Changing a minibinder against a methyltransferase domain protein

The target is a methyltransferase type 11 domain-containing protein from the Terrabacteria group.

Target sequence: MNLNSYNYTTRSGKFQVWAGILSGIQLRGDEQVLDLGCGRGAVLLMAAKLLPTGKATGIDLWKTNDQSGNAMEVTTRNAELEGVAERVELHTADMQKLPFADNTFDVILSSLAIHNIPEAAGRSHAIDEAVRVLKPGGKLRIADFRNTQAYERRLQELGMLDVKHQTLDWRFWYGSPWTATKLVSARKPA

Starting binder: MKSLREQWREAARSYDEFHEANGGIDMDGPAPSEDPEEREKKLELLRKAVRAIKLAMAIAAEEAQ

Predicted starting complex, target first:
Amino acid sequence: MNLNSYNYTTRSGKFQVWAGILSGIQLRGDEQVLDLGCGRGAVLLMAAKLLPTGKATGIDLWKTNDQSGNAMEVTTRNAELEGVAERVELHTADMQKLPFADNTFDVILSSLAIHNIPEAAGRSHAIDEAVRVLKPGGKLRIADFRNTQAYERRLQELGMLDVKHQTLDWRFWYGSPWTATKLVSARKPA
Amino acid sequence: MKSLREQWREAARSYDEFHEANGGIDMDGPAPSEDPEEREKKLELLRKAVRAIKLAMAIAAEEAQ
Repeated sequence: MNLNSYNYTTRSGKFQVWAGILSGIQLRGDEQVLDLGCGRGAVLLMAAKLLPTGKATGIDLWKTNDQSGNAMEVTTRNAELEGVAERVELHTADMQKLPFADNTFDVILSSLAIHNIPEAAGRSHAIDEAVRVLKPGGKLRIADFRNTQAYERRLQELGMLDVKHQTLDWRFWYGSPWTATKLVSARKPA
Repeated sequence: MKSLREQWREAARSYDEFHEANGGIDMDGPAPSEDPEEREKKLELLRKAVRAIKLAMAIAAEEAQ
């Protein structure tokens, strides 16, 4: 299945987009997954439900305008209600300096988060850190609505494989092309 | 028995119908934890999305054989 299979309805939201992205990864179920800027946990919880023997780790500073306040509490409560609390781990952390060792995660995800870093150098540091903590052979999927060309370029500079930059505006979910969400994909060399 | 692709189409339709019936709810909206009814709607939408993912992955695994 591909993202086109999810596009017959207008107003399909973040879940339908991320359903397509997650399907394409082909998770085995035992992975260590990191969600950079997990917010209220929409993507994190979708991943956790796909990991019967793995773990979904989420990091955020909990400071974004629309998700500050109770986002960690909301994510924790929803994980409990969905029966995946044991698969979820949350950290307060800056993605520019991740509190994880090199080569820790099988898959790294980020949804609409990296653009909140105001400086281009800081956004580049977030990409560097994501690649550092990604295992050899690991997969990266970043959805954002701006700065994605710079993410793509930095991933290429770091020697990542299968680097792709896709516009999701053909899905019609986000209005005009200038507001369209873009997906950057990559794989770390074995 | 229904094929995996028919099951996937039904799951995707179930998601879309639930989303539309509930005013096009958005999981990133403001009040999931303080309104139990709204929280449950958002969790149900998440469950429908996950069902569609699992079916899509099963289809992909079958086609790779």

All structures and outcomes here are computed predictions, untested by experiment.

Round 1 makes the binder changes L45I+V50F+A60Y, and the calculation strongly disfavors them. In the starting design, binder L45 rests on target F15, V50 lies against target M46 and K49, and A60 only grazes target Q26. The variant cannot be placed reliably. Added aromatic bulk or the branching of isoleucine may spoil the fit, but the effects cannot be separated.

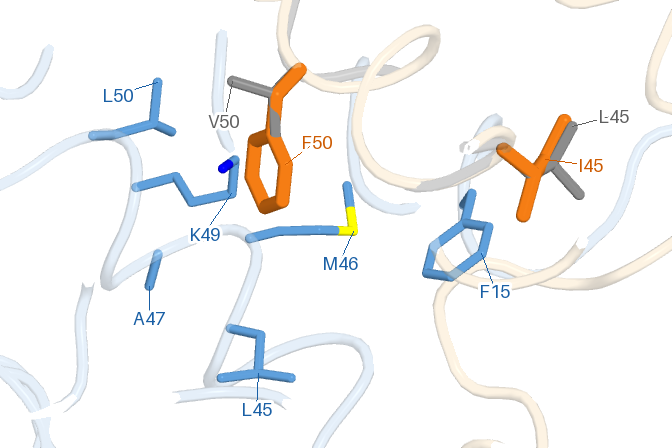
V50F and L45I superimposed on the starting pose near target F15, M46, K49 and L50, with old side chains gray, new ones orange and target residues blue. Each close-up shows one of several predicted models, with close polar atoms joined by dashes; the description keeps to bonds found in a majority of the models.

Round 2 tries A52G, a far poorer predicted binder. Binder A52 has no steady contact with the target, so contacts do not explain why the pose becomes uncertain. Glycine may destabilize the second helix, which carries most of the interface.

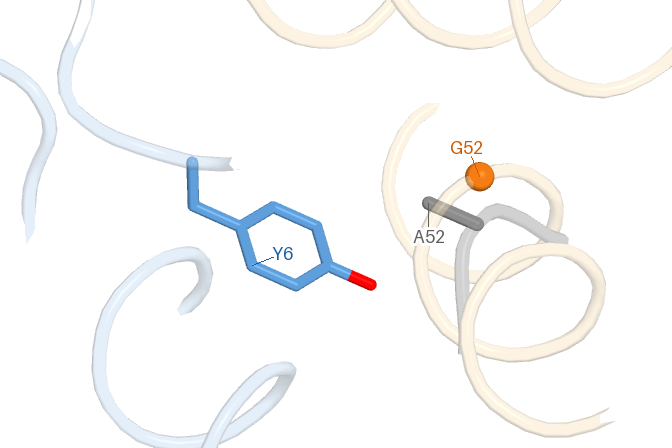
A52G superimposed on the starting pose, with target Y6.

Round 3, Y15F+G29R+P30V, leaves the prediction about the same. Without its hydroxyl, the binder's ring at 15 still meets target F15 and adds target Q16 and W173. In the binder's loop, G29R gives up a backbone hydrogen bond to target R40, while V30 sits more firmly against R40 than proline does. Gains and losses may cancel, and the starting design remains the current lead.

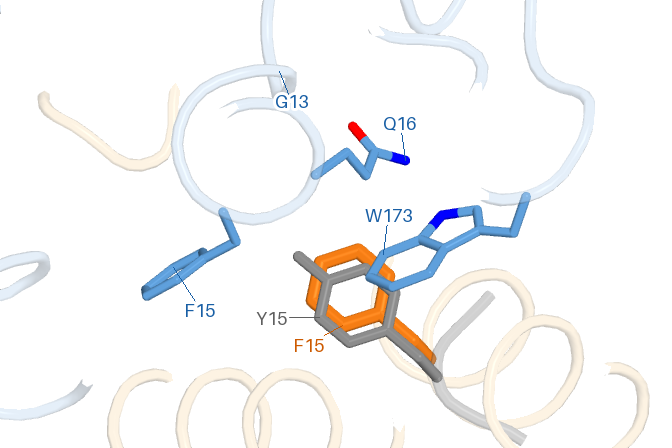
Y15F with target G13, F15, Q16 and W173.

In round 4, K42R+L43F+A49N is heavily disfavored by the calculation. Binder L43 originally nestles against target N78, L81 and E82, while K42 brushes target F15 and A49 lies just within reach of target F15, A19 and M46. No dependable pose remains. Either a rigid ring at 43 or a polar amide facing that nonpolar patch could be responsible.

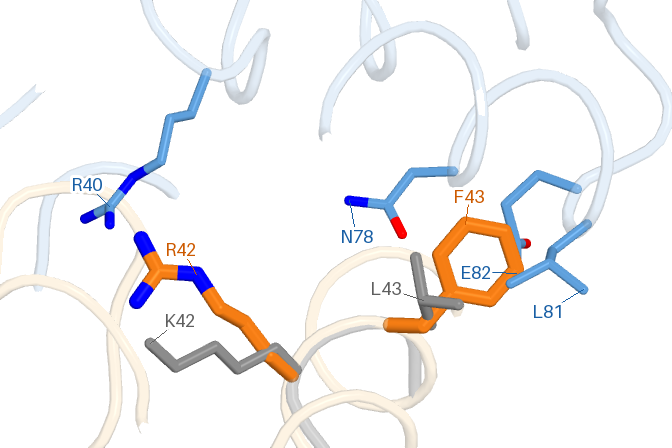
L43F and K42R superimposed on the starting pose, with target R40, N78, L81 and E82.

Round 5 brings I25S+A52L+I53V and gives a better predicted binder. Binder V53 keeps isoleucine's contacts with target A19, L22 and L50 but loses S23. Binder S25 and L52 gain faint contacts with target Y174 and S23, respectively. The pose shifts: binder Y15 now hydrogen-bonds to the backbone of target Q16, while binder D28 loses its salt bridge to target K14. The shorter valine may let the helix settle differently, though no single change can take the credit. This design becomes the current lead.

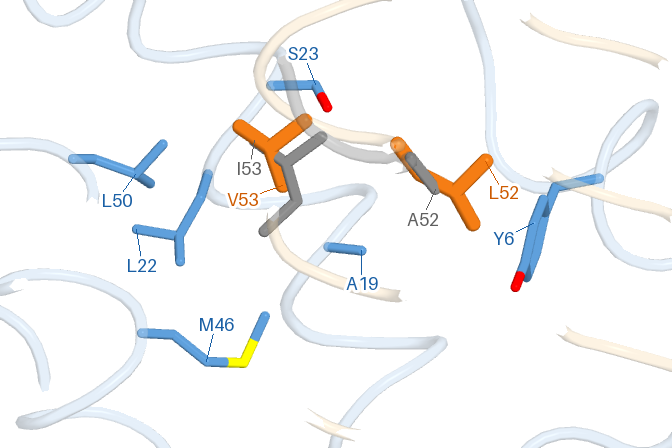
I53V and A52L with target Y6, A19, L22, S23, M46 and L50.

Round 6 tests S25K+V53N, which fares much worse in the calculation and has no trustworthy pose. Binder S25 hardly reaches the target, whereas V53 covers the nonpolar target residues A19, L22 and L50. Asparagine there would probably shed water without finding hydrogen-bond partners, although the lysine may also contribute.

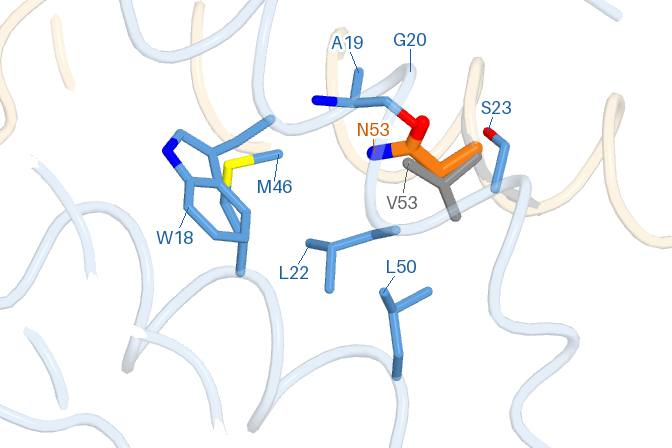
V53N superimposed on the current lead's pose, near target A19, L22, M46 and L50.

Round 7 changes only L46F, and the result is a far poorer predicted binder. Binder L46 sits among target F15, L45, M46 and K49, and with phenylalanine the placement becomes uncertain. Both side chains are hydrophobic, so the likely problem is shape: a broad, flat ring may not fit where leucine does.

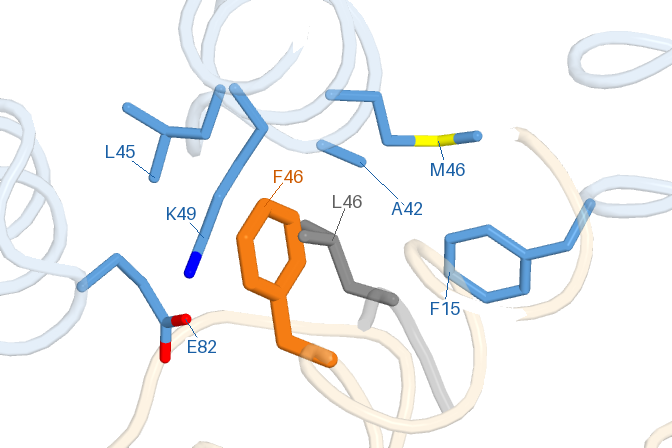
L46F with target F15, A42, L45, M46, K49 and E82.

Round 8, H19Y+M57Q, is favored by the calculation. Binder H19 only skims target R11, but tyrosine lies along target R11, S12 and G13 and hydrogen-bonds to the S12 backbone. Binder Q57 replaces methionine's light contacts with target S23 and L27 by a hydrogen bond to the L27 backbone. Exposed loop backbone offers polar partners, which plausibly suits both new side chains. Both are carried forward in the current lead.

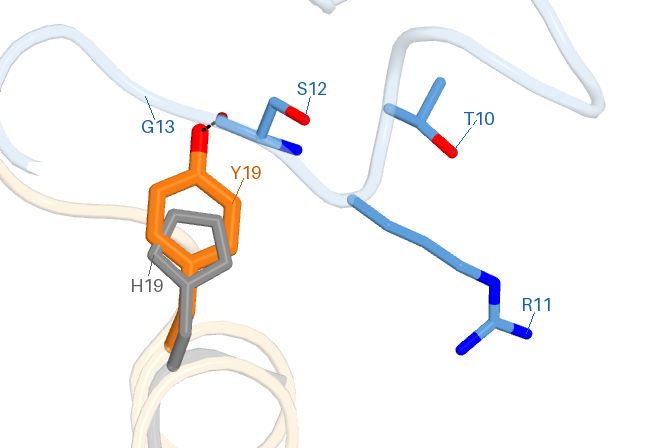
H19Y with target T10, R11, S12 and G13.

With S25N+D26E in round 9, the prediction is essentially unchanged. Neither binder loop position holds a steady target contact before or after, which may be why similar polar residues are tolerated. Binder L46 loses touch with target L45 at no evident cost. The current lead stays.

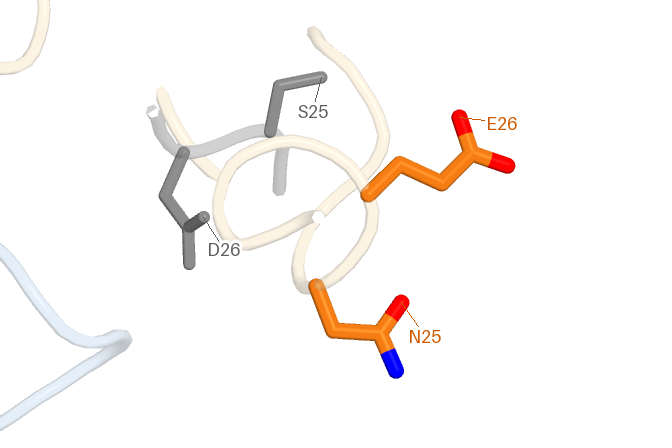
S25N and D26E, with the earlier binder superimposed on the new pose and no target residue near enough to draw.

Round 10 pairs A49N+V53A, and the calculation disfavors it by a wide margin. In the current lead, binder A49 rests against target F15 and V53 against target A19, L22 and L50. The variant finds no reliable position. Alanine may leave a gap at 53, and asparagine may be too large or polar at 49.

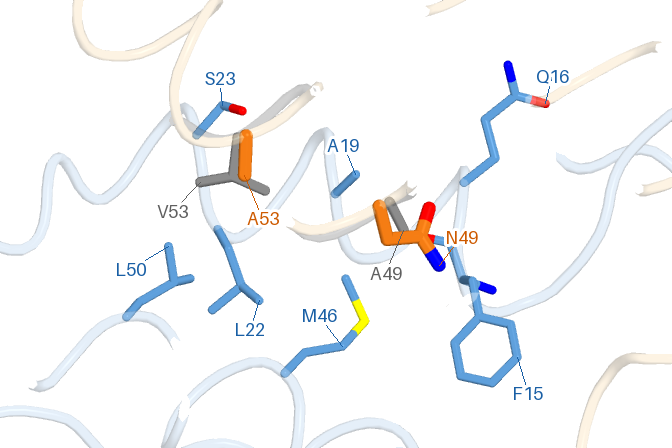
V53A and A49N superimposed on the current lead's pose, near target F15, A19, L22 and L50.

Round 11, F18Y+Y19R+V53I, yields a poorer predicted binder. Binder position 18 has no steady contact with either ring. Binder R19 only brushes target Y8 and S12, giving up tyrosine's close fit and backbone hydrogen bond. Binder I53 regains target S23, while binder V50 loses target L50. The weakened loop contact is a plausible cause, but the return to isoleucine may matter too.

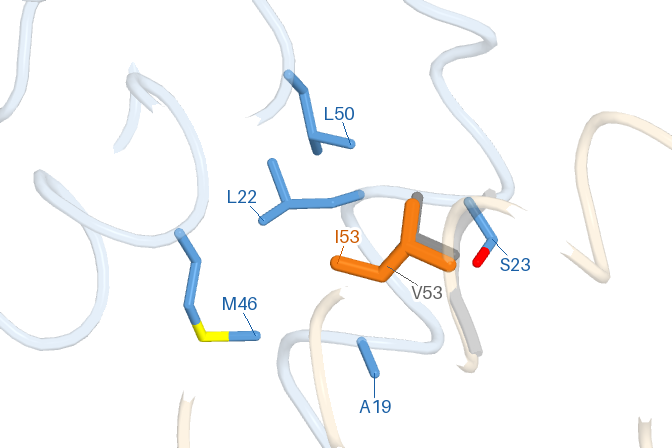
V53I with target A19, L22, S23, M46 and L50.

Round 12 introduces P30F, which the calculation favors. Binder P30 has no steady contact in the current lead, whereas phenylalanine reaches target F15, R40, A42, L45 and N78. Nearby, binder P32 gains target S68, while binder L46 loses target L45. The ring appears to fill a partly hydrophobic hollow that proline leaves open. Because the change comes alone, the gain belongs to it, and F30 joins the current lead.

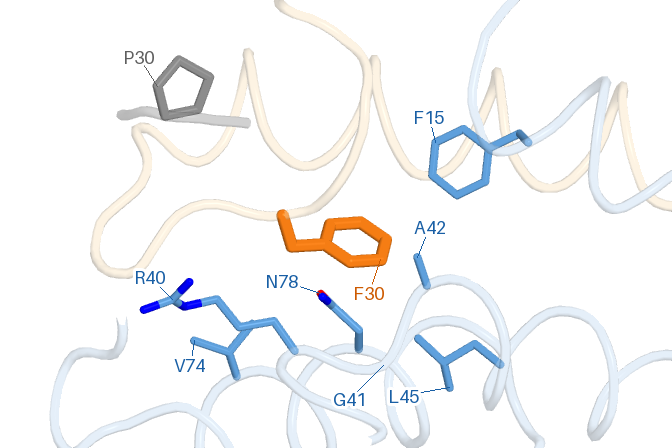
P30F with target F15, R40, A42, L45 and N78, the earlier binder superimposed on the new pose.

In round 13, E20D+V53F+A60Y makes a much poorer predicted binder, with no dependable pose. Binder E20 hydrogen-bonds to target Y174, which the shorter aspartate may not reach. Phenylalanine may overfill the site of V53 against target A19, L22 and L50, and tyrosine adds bulk where A60 grazes target Q26. Any of these could contribute.

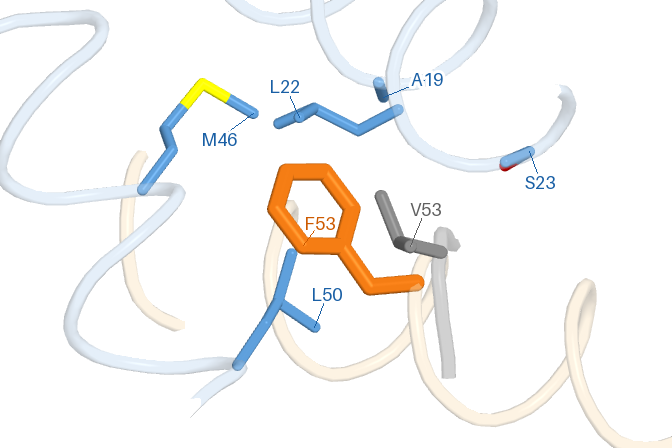
V53F superimposed on the current lead's pose, with target A19, L22, S23, M46 and L50.

Round 14 is A49Q, strongly disfavored by the calculation. Glutamine keeps alanine's contact with target F15, hydrogen-bonds to its backbone and reaches target M46. Elsewhere, binder F30 and Q57 gain contacts, but binder Y15 loses its hydrogen bond to target Q16, and binder D28 loses its contact with target G13 and its hydrogen bond to the K14 backbone. The longer side chain seems to disturb neighboring interactions, consistent with both A49N variants. A new hydrogen bond can cost more than it brings.

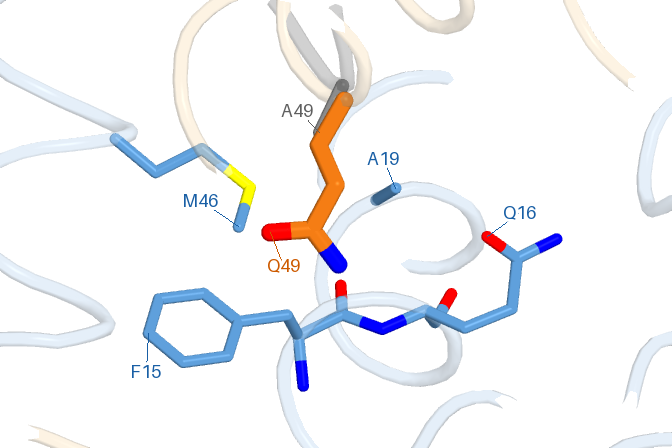
A49Q with target F15, Q16, A19 and M46.

Round 15 combines F30Y+P32D, a poorer predicted binder. Binder Y30 keeps phenylalanine's contacts and adds target G41. Binder D32 forms a salt bridge with target R40 but loses proline's snug contact with target R40 and S68 and its backbone hydrogen bond to target N70. A partly buried hydroxyl or a looser loop could outweigh the charge pair. Neither change is kept.

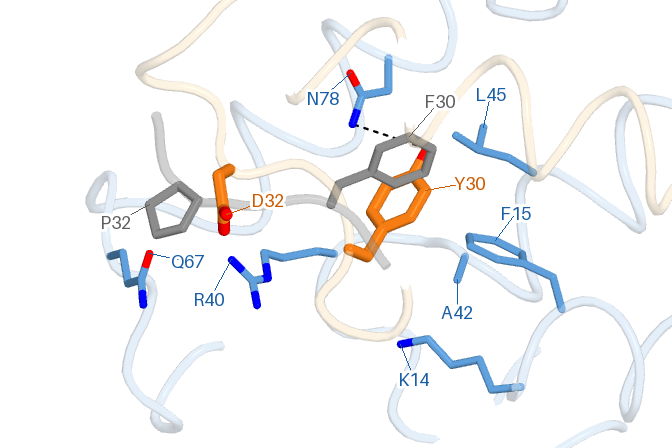
F30Y and P32D with target F15, R40, A42, L45, Q67 and N78.

The best design overall comes from round 12 and carries H19Y+I25S+P30F+A52L+I53V+M57Q. It is a far better predicted binder than the start, with a confidently modelled interface.

Final binder: MKSLREQWREAARSYDEFYEANGGSDMDGFAPSEDPEEREKKLELLRKAVRLVKLAQAIAAEEAQ

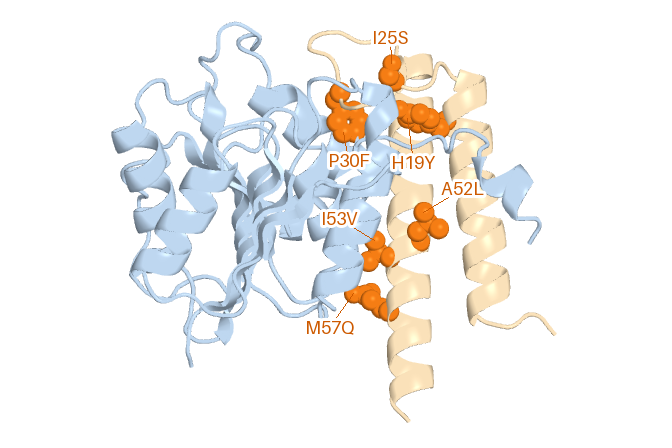
The final complex, with the target pale blue, the binder pale orange and side chains that differ from the start as orange spheres.

The predictions favor a closely fitted hydrophobic core around target F15, formed by binder Y15, F30, L45, L46 and A49. The clearest evidence supports phenylalanine over proline at 30, leucine over phenylalanine at 46 and a small residue at 49. Binder V50 and V53 extend this surface across target M46, A19, L22 and L50. Position 53 seems to suit a medium, branched nonpolar residue, though it is never changed alone.

Around that core, the favored design uses binder Y19 against target S12 and G13, and hydrogen bonds from binder Y15, D28, P32 and Q57 to target Q16, K14, N70 and L27. Binder E20 bonds to target Y174, and binder L43 and R47 meet target E82, the latter through a salt bridge. Binder positions 25 and 26 tolerate conservative polar changes.

The predictions argue against glycine at binder position 52, extra bulk at 46 and amides at 49. Less certainly, since the changes come in groups, they discourage aromatic rings at 43, 50, 53 and 60, alanine or asparagine at 53, arginine at 19, and trading the loop's F30 and P32 for more polar residues.